# Reading a Binding Surface: Edits to a Minibinder Against VanY

A lone tryptophan on a target helix, broad, flat and greasy, sits beside a patch of other hydrophobic residues and gives a binder something to cover. The target is the D-alanyl-D-alanine carboxypeptidase VanY, an enzyme that trims bacterial cell-wall precursors and contributes to vancomycin resistance.

Target sequence: MDRAPEGKWIEKNAWKYGFILRYPSDKTDVTGIQYEPWHIRYVGLPHSTIMQKMNLALEEYLNYLKEEESISASIEGKKYTMSYYRFFQNKTMDVEIPLNEFREISVNNMDGVIMTTSS

The binder is a 70-residue minibinder.

Starting design: QLVRYRFPSPGSLSSLIRRILASATAIAAAMRDGRVDIVIEAPLGEDELRDVFARWSRELEREFRRLARQ

Backbone model:
């Protein structure tokens, strides 16, 4: 009988490194794809941590951010703010950010970017 | 304060993608929707998984930060 200990390690640990399982076993209805324990997606911190804690597939997390437009989370004493902006790929945009905050920008699946700042 | 953001082109990560594929633990890597997907060849031990995930994480974080500041 084939066991997949690397799949179990990935489920428990990948989020610590900014990775998610792209197609989790309990999200087939959302992703449309069967469980693939070997398929990971880099989303970065704090996104992977939030998705793990809220048990969200990528599609669910992106919709959540799109609907909320901005969320905050405290993780290991650091406060993060994630803001969703509509953006057409392969173009530039001007983004307002708070002064004195570290910034990181990541893209979403299709029609926007997520600005992540931390203090 | 306004900061101009430029979306990275699909090819801007091609050398990083090649390095991930050369790591011997990945059998595919590609940019998908502005992010990076990796398919891992099994089996691997926990120490090996920890090492490659930590290395990939550092390299990806560095590259995406660099691109976001361009």
């Amino acid at each position: 009988m084939d066991r997949a200990p690397e799949g179990k390690w990935i489920e428990k640990n990948a989020w610590k490194y900014g990775f998610i399982l792209r197609y989790p076993s309990d999200k087939t209805d959302v992703t449309g794809i069967q469980y693939e324990p070997w398929h990971i997606r880099y989303v970065g911190l704090p996104h992977s941590t939030i998705m793990q804690k809220m048990n969200l597939a990528l599609e669910e997390y992106l919709n959540y951010l799109k609907e909320e437009e901005s969320i905050s989370a405290s993780i290991e004493g650091k406060k993060y703010t994630m803001s969703y902006y509509r953006f057409f790929q392969n173009k530039t945009m001007d983004v307002e950010i708070p002064l004195n905050e570290f910034r990181e920008i990541s893209v979403n699946n299709m029609d926007g970017v997520i600005m992540t700042t931390s203090s | 304060q306004l900061v101009r953001y430029r979306f990275p082109s699909p090819g801007s990560l091609s050398s990083l993608i090649r390095r991930i594929l050369a790591s011997a633990t990945a059998i595919a890597a590609a940019m998908r929707d502005g992010r990076v997907d990796i398919v891992i060849e099994a089996p691997l031990g926990e120490d090996e998984l920890r090492d490659v995930f930590a290395r990939w994480s550092r390299e990806l974080e560095r590259e995406f930060r660099r691109l976001a500041r361009q």

That tryptophan is the target's W9. Near it lie the target's I10, A14, Y17, F19 and I40, all faced by the binder's helix 2. Two binder strands also pair with target strands: strand 1 runs beside M93 to I97, and strand 3 beside W38 to Y42. Every structure and every outcome here is computed, not measured, so experiments could show different effects on binding.

Each mutant below starts from the best design so far. Try guessing its outcome before reading the result.

## 1. R50A

What happens when R50, on the binder's helix 2, becomes alanine?

Result: The edit is predicted to be badly damaging, and the starting design stays in place. R50 only grazes the target's W9 and Y17, and with A50 the model finds no reliable way to dock the binder. Alanine gives up a long, charged side chain, but such light contact does not explain so large a loss.

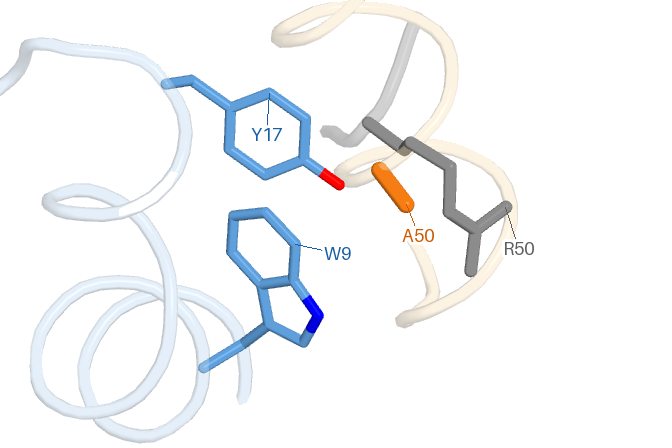
The R50A edit near target residues W9 and Y17, with the old side chain in gray, the new one in orange and the target in blue. The close-ups each come from a single predicted structure, whose polar contacts are dashed; the text goes by what most predictions agree on, which may be fewer bonds.

## 2. R4V and A68L

What if R4, on strand 1, becomes valine while A68, late in helix 2, becomes leucine?

Result: Computed binding goes down steeply, and neither edit is kept. R4 lies against the target's T92 and forms a salt bridge with its D94; A68 has only slight contact with I105. The mutant has no dependable modelled pose. Valine has no charge to offer D94, which probably hurts, though the pair of edits cannot be separated.

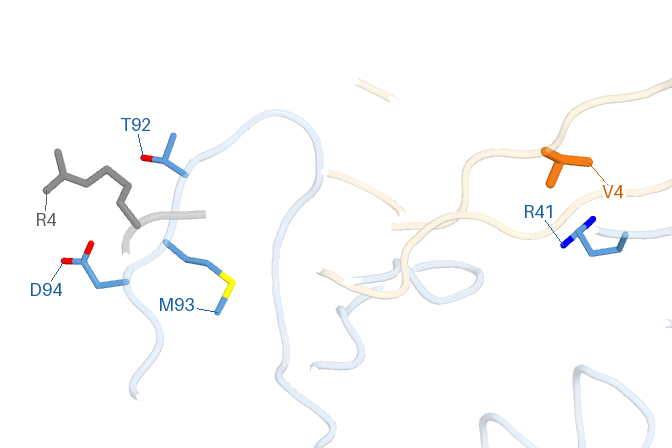
R4V laid onto the earlier design's pose, with target residues R41, T92, M93 and D94.

## 3. V3R

Can V3, in the middle of strand 1, be replaced by arginine?

Result: The mutant underperforms the best design so far in silico by a wide margin, so V3 stays. V3's backbone pairs with that of the target's V95, while its side chain rests on I97 and R103. With R3, the predicted docking is no longer trustworthy. A likely reason is charge: arginine brings a second positive group close to the target's R103.

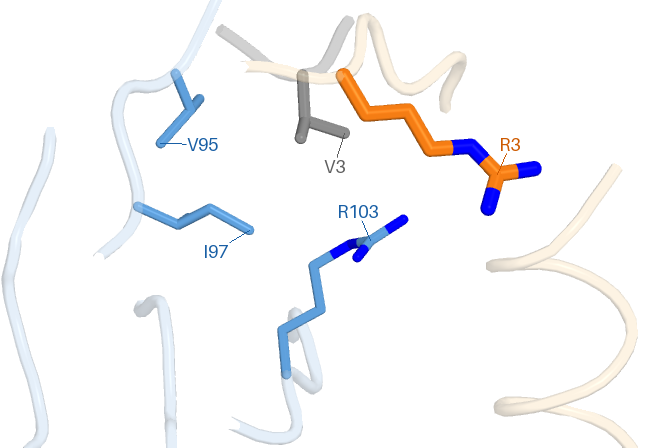
V3R laid onto the earlier design's pose, with target residues V95, I97 and R103.

## 4. G34V, V36I and F53Y

What do three edits do together: G34V in a loop, V36I on strand 3 and F53Y on helix 2?

Result: Together they are predicted to diminish binding severely, and none is carried forward. G34 lightly touches the target's V107, and V36 pairs through its backbone with Y42. F53 fills the greasy patch formed by the target's W9, I10, A14, Y17, F19 and I40. No firm pose emerges for the mutant. Tyrosine's hydroxyl may sit poorly in that patch, but the blame cannot be assigned to one edit.

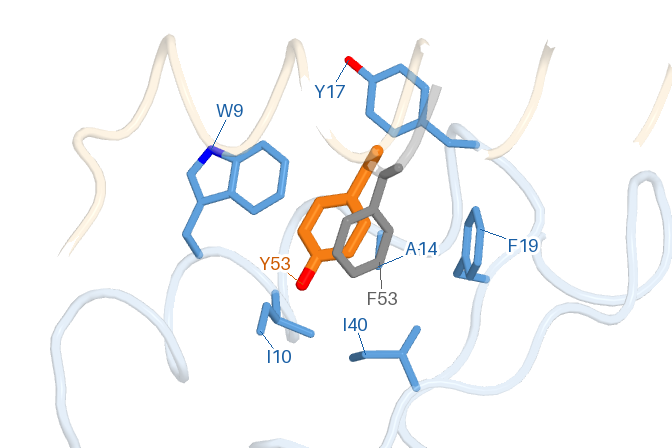
The F53Y edit among target residues W9, I10, A14, Y17, F19 and I40.

## 5. F7W

Would a larger aromatic, tryptophan, serve in place of F7, in the loop after strand 1?

Result: No; the edit is predicted to be strongly damaging, and F7 remains. F7 packs against the target's F87, Q89, V107 and V113. With W7 the model cannot place the binder with confidence. Tryptophan is aromatic too, so its extra bulk is the likelier problem.

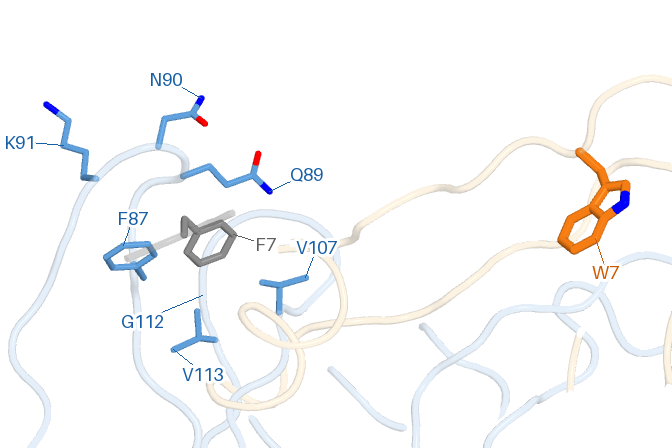
F7W laid onto the earlier design's pose, with target residues including F87, Q89, V107 and V113.

## 6. L44Y

What does tyrosine do at L44, in the loop leading to helix 2?

Result: Computed binding falls a long way, and the edit is dropped. L44 has only a fleeting contact with the target's E6, and the mutant yields no credible bound arrangement. The contacts do not explain the size of this effect.

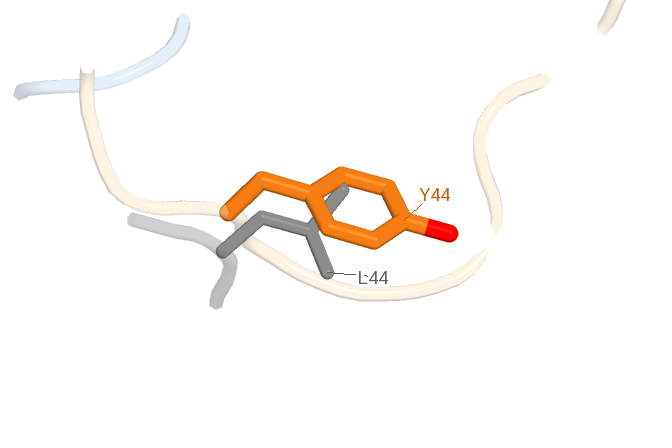
The L44Y edit, with no target residue close enough to be drawn.

## 7. D33K

What if the charge at D33, in the loop before strand 3, is reversed by lysine?

Result: The mutant does far worse than the best design so far in the predictions, so D33 is retained. The aspartate sits at the margin of the target's R41, V107 and N108. Once it is lysine, the modelled pose cannot be relied on. Swapping a negative group for a positive one near R41 probably creates repulsion.

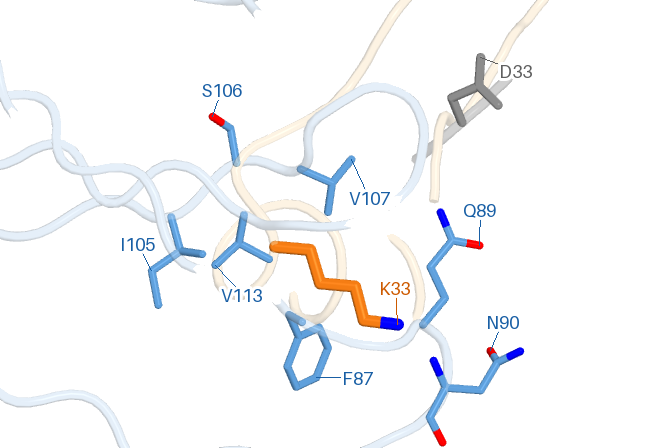
D33K laid onto the earlier design's pose, with target residues including F87, Q89, I105, S106 and V107.

## 8. R35F

Can phenylalanine replace R35, on strand 3?

Result: Yes; the edit is predicted to be advantageous, and F35 is carried forward. R35 packs on the target's R41 and V43, and its side chain hydrogen-bonds to the backbone of V107. F35 gives up that bond, keeps the packing and adds contact with N108. Elsewhere, V3 loses its contact with R103, and the binder's R65 comes near the target's like-charged K78. The gain may come from stacking a neutral ring, rather than another positive charge, against R41.

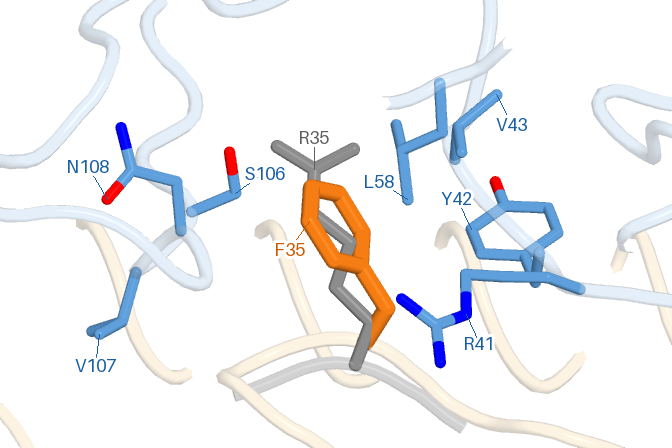
The R35F edit with target residues including R41, V43, L58, V107 and N108.

## 9. V36D

What follows when V36, the neighbor of F35 on strand 3, becomes aspartate?

Result: Predicted binding drops sharply, and V36 stays. Its link to the target is a backbone-to-backbone hydrogen bond with Y42, yet D36 leaves the model without a convincing pose. Since that bond does not depend directly on the side chain, the contacts alone do not account for the loss.

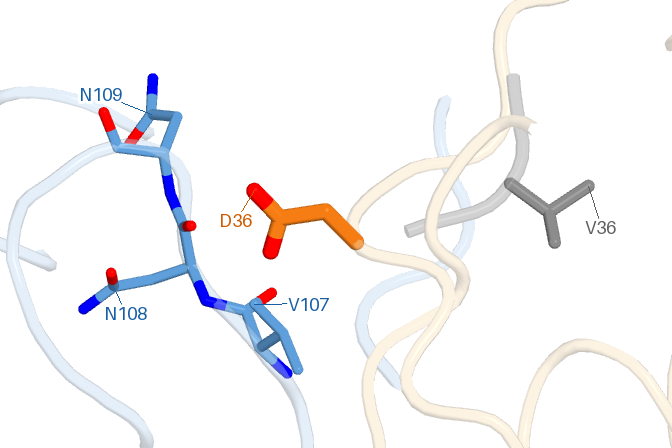
V36D laid onto the earlier design's pose, with target residues V107, N108 and N109.

## 10. Y5F, F7Y and F64R

What if Y5 on strand 1 becomes phenylalanine, F7 becomes tyrosine and F64, on helix 2, becomes arginine?

Result: The trio underperforms in silico, though less drastically than many mutants above, and is not kept. F5 holds the backbone pairing with the target's M93 and spreads over F87, M93, V95, I105, V113 and M115. Y7 trades contact with V113 for F87, Q89 and V107. R64 still touches Y42 and hydrogen-bonds to S106 and the backbone of V43. V3 regains R103, while R50 loses W9. These broader contacts do not explain the weaker prediction.

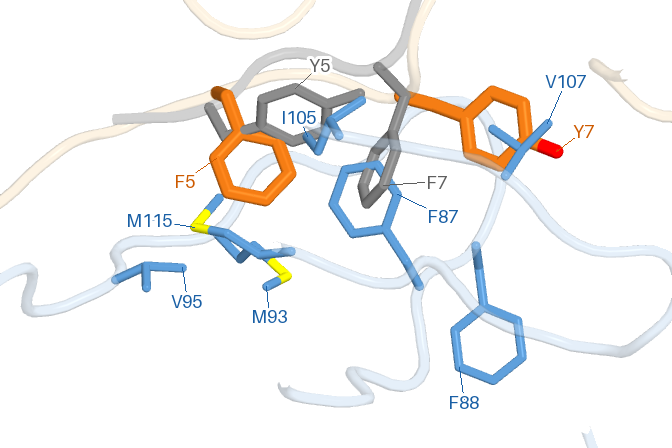
The Y5F and F7Y edits with target residues including F87, M93, V95, I105 and V107.

## 11. Y5F, F53L and F64R

What if Y5F and F64R are instead joined by F53L on helix 2?

Result: This combination is predicted to be severely damaging, and the best design so far is unchanged. F5 keeps its pairing with the target's M93 and packs on M93, V95 and I105. L53 still meets W9, A14, Y17 and F19 but loses I10 and I40, as might be expected of a smaller side chain. R64 gives up Y42 for a salt bridge with E104 and a hydrogen bond to the backbone of V43. The binder's R65 also moves away from K78. No single edit can be blamed here.

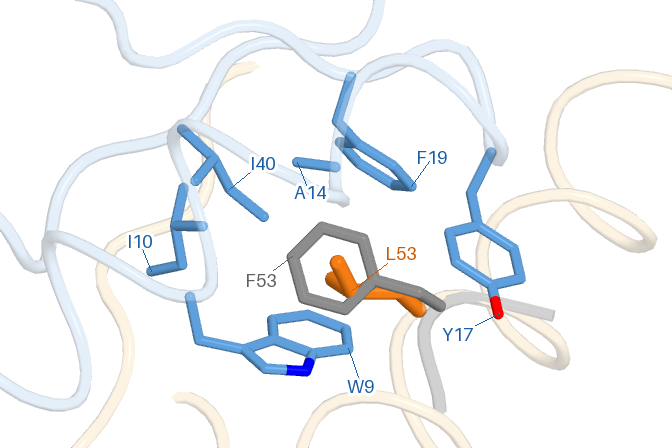
The F53L edit among target residues W9, I10, A14, Y17, F19 and I40.

## 12. F64R

What does F64R do by itself?

Result: Alone, it sends computed binding down by a large amount, so F64 stays. R64 still packs on the target's Y42 and adds a salt bridge with E104 and a hydrogen bond to the backbone of V43. E61 gains a hydrogen bond to Y42, R65 moves away from K78, and R6 loses T92. The new polar contacts apparently do not repay the loss of a greasy aromatic ring.

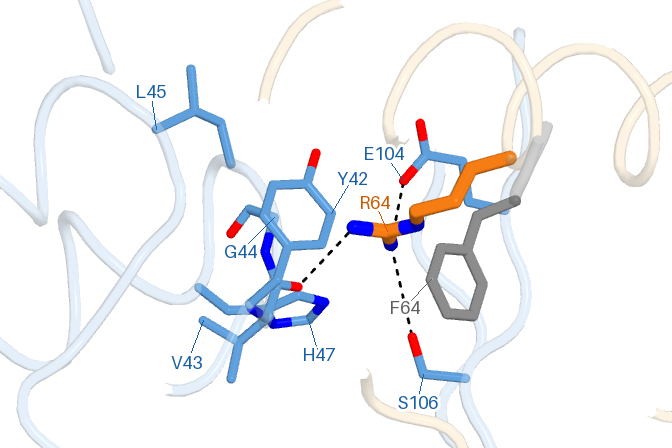
The F64R edit with target residues including Y42, V43, E104 and S106.

## 13. Y5M, G34M and A68Q

How do two methionines, at Y5 and G34, fare alongside glutamine at A68?

Result: The mutant is predicted to bind much less well, and all three edits are set aside. Y5 pairs by backbone with the target's M93 and packs on I105; G34 skims V107. A68 packs on E104, and its backbone hydrogen-bonds to R103. The mutant gives no pose worth trusting. Methionine lacks the ring that Y5 lays on I105, a possible cause, but the edits came as a set.

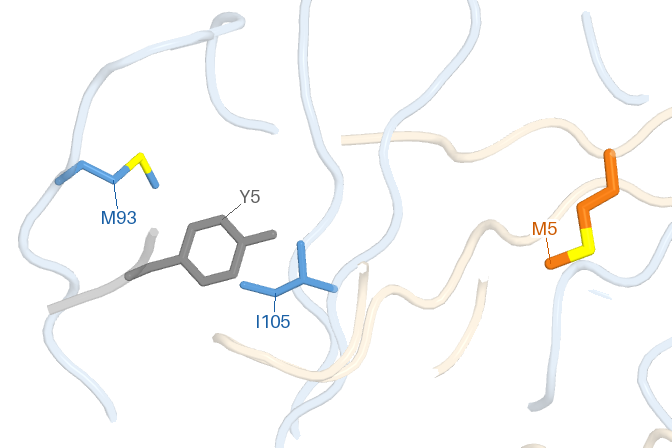
Y5M laid onto the earlier design's pose, with target residues M93 and I105.

## 14. Y5F and F7Y

What if Y5F and F7Y are made together, leaving F64 alone?

Result: The pair is predicted to be highly damaging, and neither edit is adopted. Y5 offers the target backbone pairing at M93 and packing on I105, while F7 touches V113. This time the model cannot settle how the binder sits. Both replacements are aromatic, and the lost contacts give no clear reason for so large a fall.

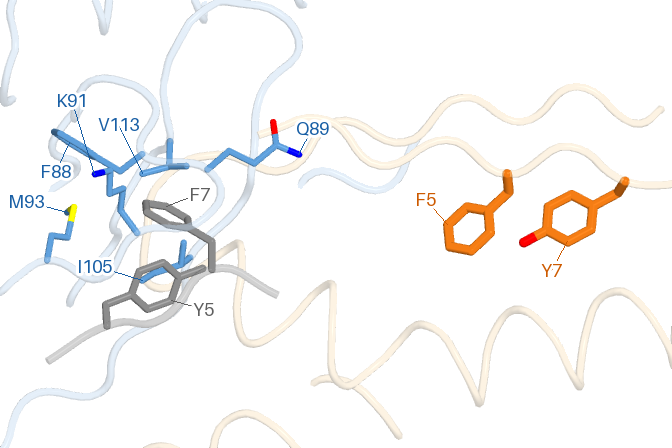
Y5F and F7Y laid onto the earlier design's pose, with target residues including Q89, M93, I105 and V113.

## 15. F64M

If arginine is too polar for position 64, does greasy methionine suit it?

Result: Computed binding goes down, and F64 is kept. M64 barely reaches the target's Y42, which F64 packs against. R6 also loses T92, and R50 loses W9. Methionine is hydrophobic but has no ring, so aromaticity seems to matter here as well as greasiness.

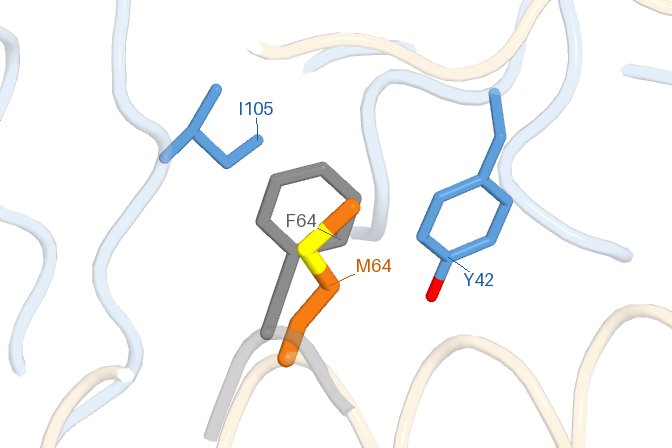
The F64M edit with target residues Y42 and I105.

## 16. Y5F, F35Y and F53L

What happens when Y5F and F53L are combined with F35Y on strand 3?

Result: The mutant outperforms the best design so far in silico, and all three edits are carried forward. F5 keeps its pairing with the target's M93 and packs on F87, M93, V95, I105 and V113. Y35 holds R41, V43 and N108, adds L58 and V107, and its side chain hydrogen-bonds to the backbone of V107. L53 loses I10 and I40, but the binder's L49 picks up I10. V3 regains R103, A42 reaches W38, and R65 leaves K78. Tyrosine's mix of ring and hydroxyl plausibly helps at 35, though the gain belongs to the set.

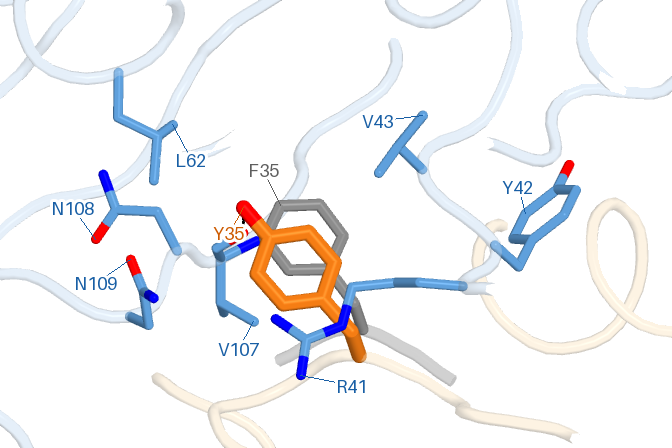
The F35Y edit with target residues including R41, V43, V107 and N108.

## 17. F64R again

Does F64R behave differently in this new background?

Result: It is still predicted to diminish binding, and F64 stays. R64 packs on the target's E104, forms a salt bridge with it and hydrogen-bonds to S106, but no longer packs on Y42. D33 gains a salt bridge with R41, and E61 a hydrogen bond to Y42. Against that, R6 loses T92 and Y35 loses its bond to the backbone of V107. Once more, added charge pairing seems a poor exchange for the aromatic ring.

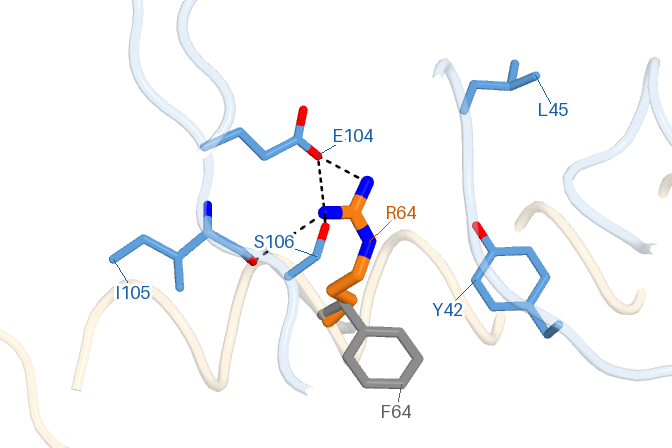
The F64R edit with target residues including Y42, E104 and S106.

## 18. F7Y and E41N

What if F7Y returns, now with E41N in the loop after strand 3?

Result: Together the edits are predicted to boost binding, and both are carried forward. Y7 keeps the packing on the target's F87, Q89 and V107, and its side chain gains a hydrogen bond to the backbone of N108. Position 41 has no lasting target contact before or after. D33 also forms a salt bridge with R41. The added hydroxyl at 7 is a reasonable source of the gain, but E41N's share is unknown.

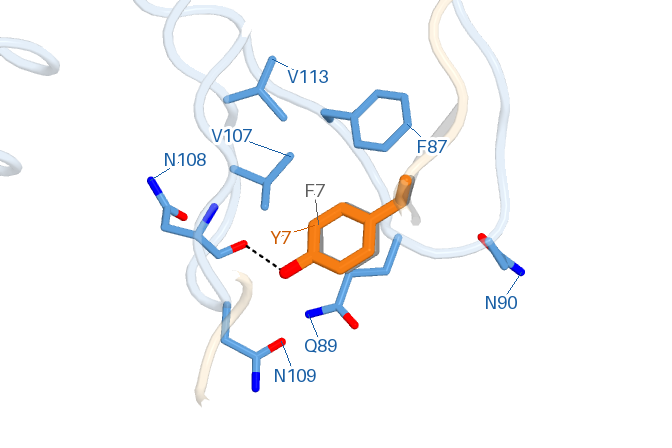
The F7Y edit with target residues including F87, Q89, V107 and N108.

## 19. Y35V, R50E and A54V

What if Y35 becomes valine while helix 2 takes glutamate at R50 and valine at A54?

Result: The set is predicted to be profoundly damaging, and none of it is kept. V35 holds the target's R41 and touches V107 but loses V43, L58 and N108. E50 stays on W9 and adds packing and a hydrogen bond at Y17, which V54 still touches, as A54 did. D33 loses both its salt bridge with R41 and its contact with N109. F5 shifts from V107 toward V95 and M115, and Y7 gains V113. Valine's small, ringless side chain may cover too little at 35, though the edits are not separated.

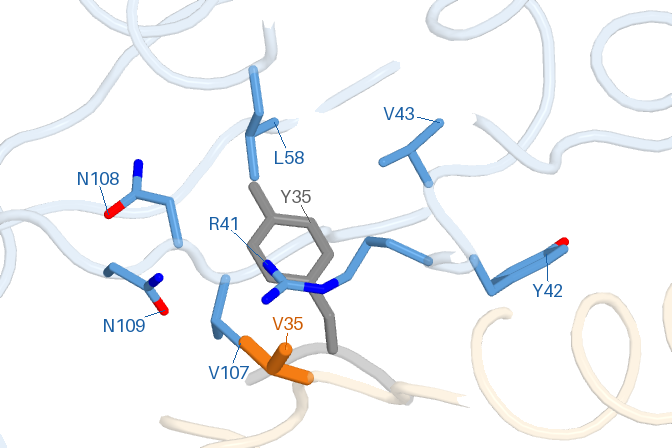
The Y35V edit with target residues including R41, V43, L58, V107 and N108.

## The best design overall

The overall best is the mutant from trial 18. It differs from the start by Y5F, F7Y, R35Y, E41N and F53L, and is predicted to bind far better than the starting design.

Final design: QLVRFRYPSPGSLSSLIRRILASATAIAAAMRDGYVDIVINAPLGEDELRDVLARWSRELEREFRRLARQ

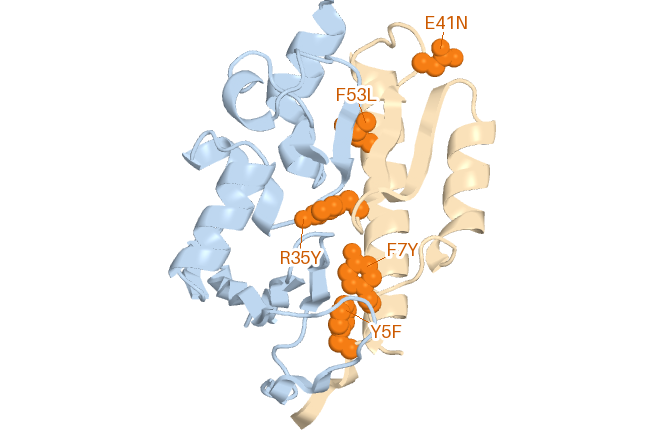
The whole final complex, with the target in pale blue, the binder in pale orange and the changed side chains as orange spheres.

## What this target wants from a binder

The predictions favor a binder that covers greasy patches with well-sized side chains and keeps its charges matched. On helix 2, position 53 should be hydrophobic to sit among the target's W9, A14, Y17 and F19. Both phenylalanine and leucine appear in favored designs, while tyrosine appears only in a failed set. Position 64 calls for phenylalanine against the target's Y42: arginine loses every time it is tried, even with new polar contacts, and methionine loses too.

Around the target's F87, V107 and I105, aromatics do best. Phenylalanine at 5 and tyrosine at 7 both belong to the final design, but together they failed in an earlier background, so their value depends on the surroundings. Tryptophan at 7 is best avoided, and methionine at 5 looks doubtful.

At 35, beside the target's R41, an aromatic is favored. Replacing arginine with phenylalanine helps on its own, and tyrosine is part of a later gain; valine fails, but in company. Nearby, keep D33 negative to suit R41. On strand 1, keep V3 away from positive charge because of R103, and keep R4 as a partner for D94, with the caution that its loss was tested only alongside another edit.

Some positions matter in the predictions for reasons the contacts do not show. R50, L44 and V36 are best left alone, and G34 changes appear only in failed sets. The benefit of N41 remains unproven. The broader lesson is that a new salt bridge or hydrogen bond does not guarantee a better prediction when it costs a well-placed ring.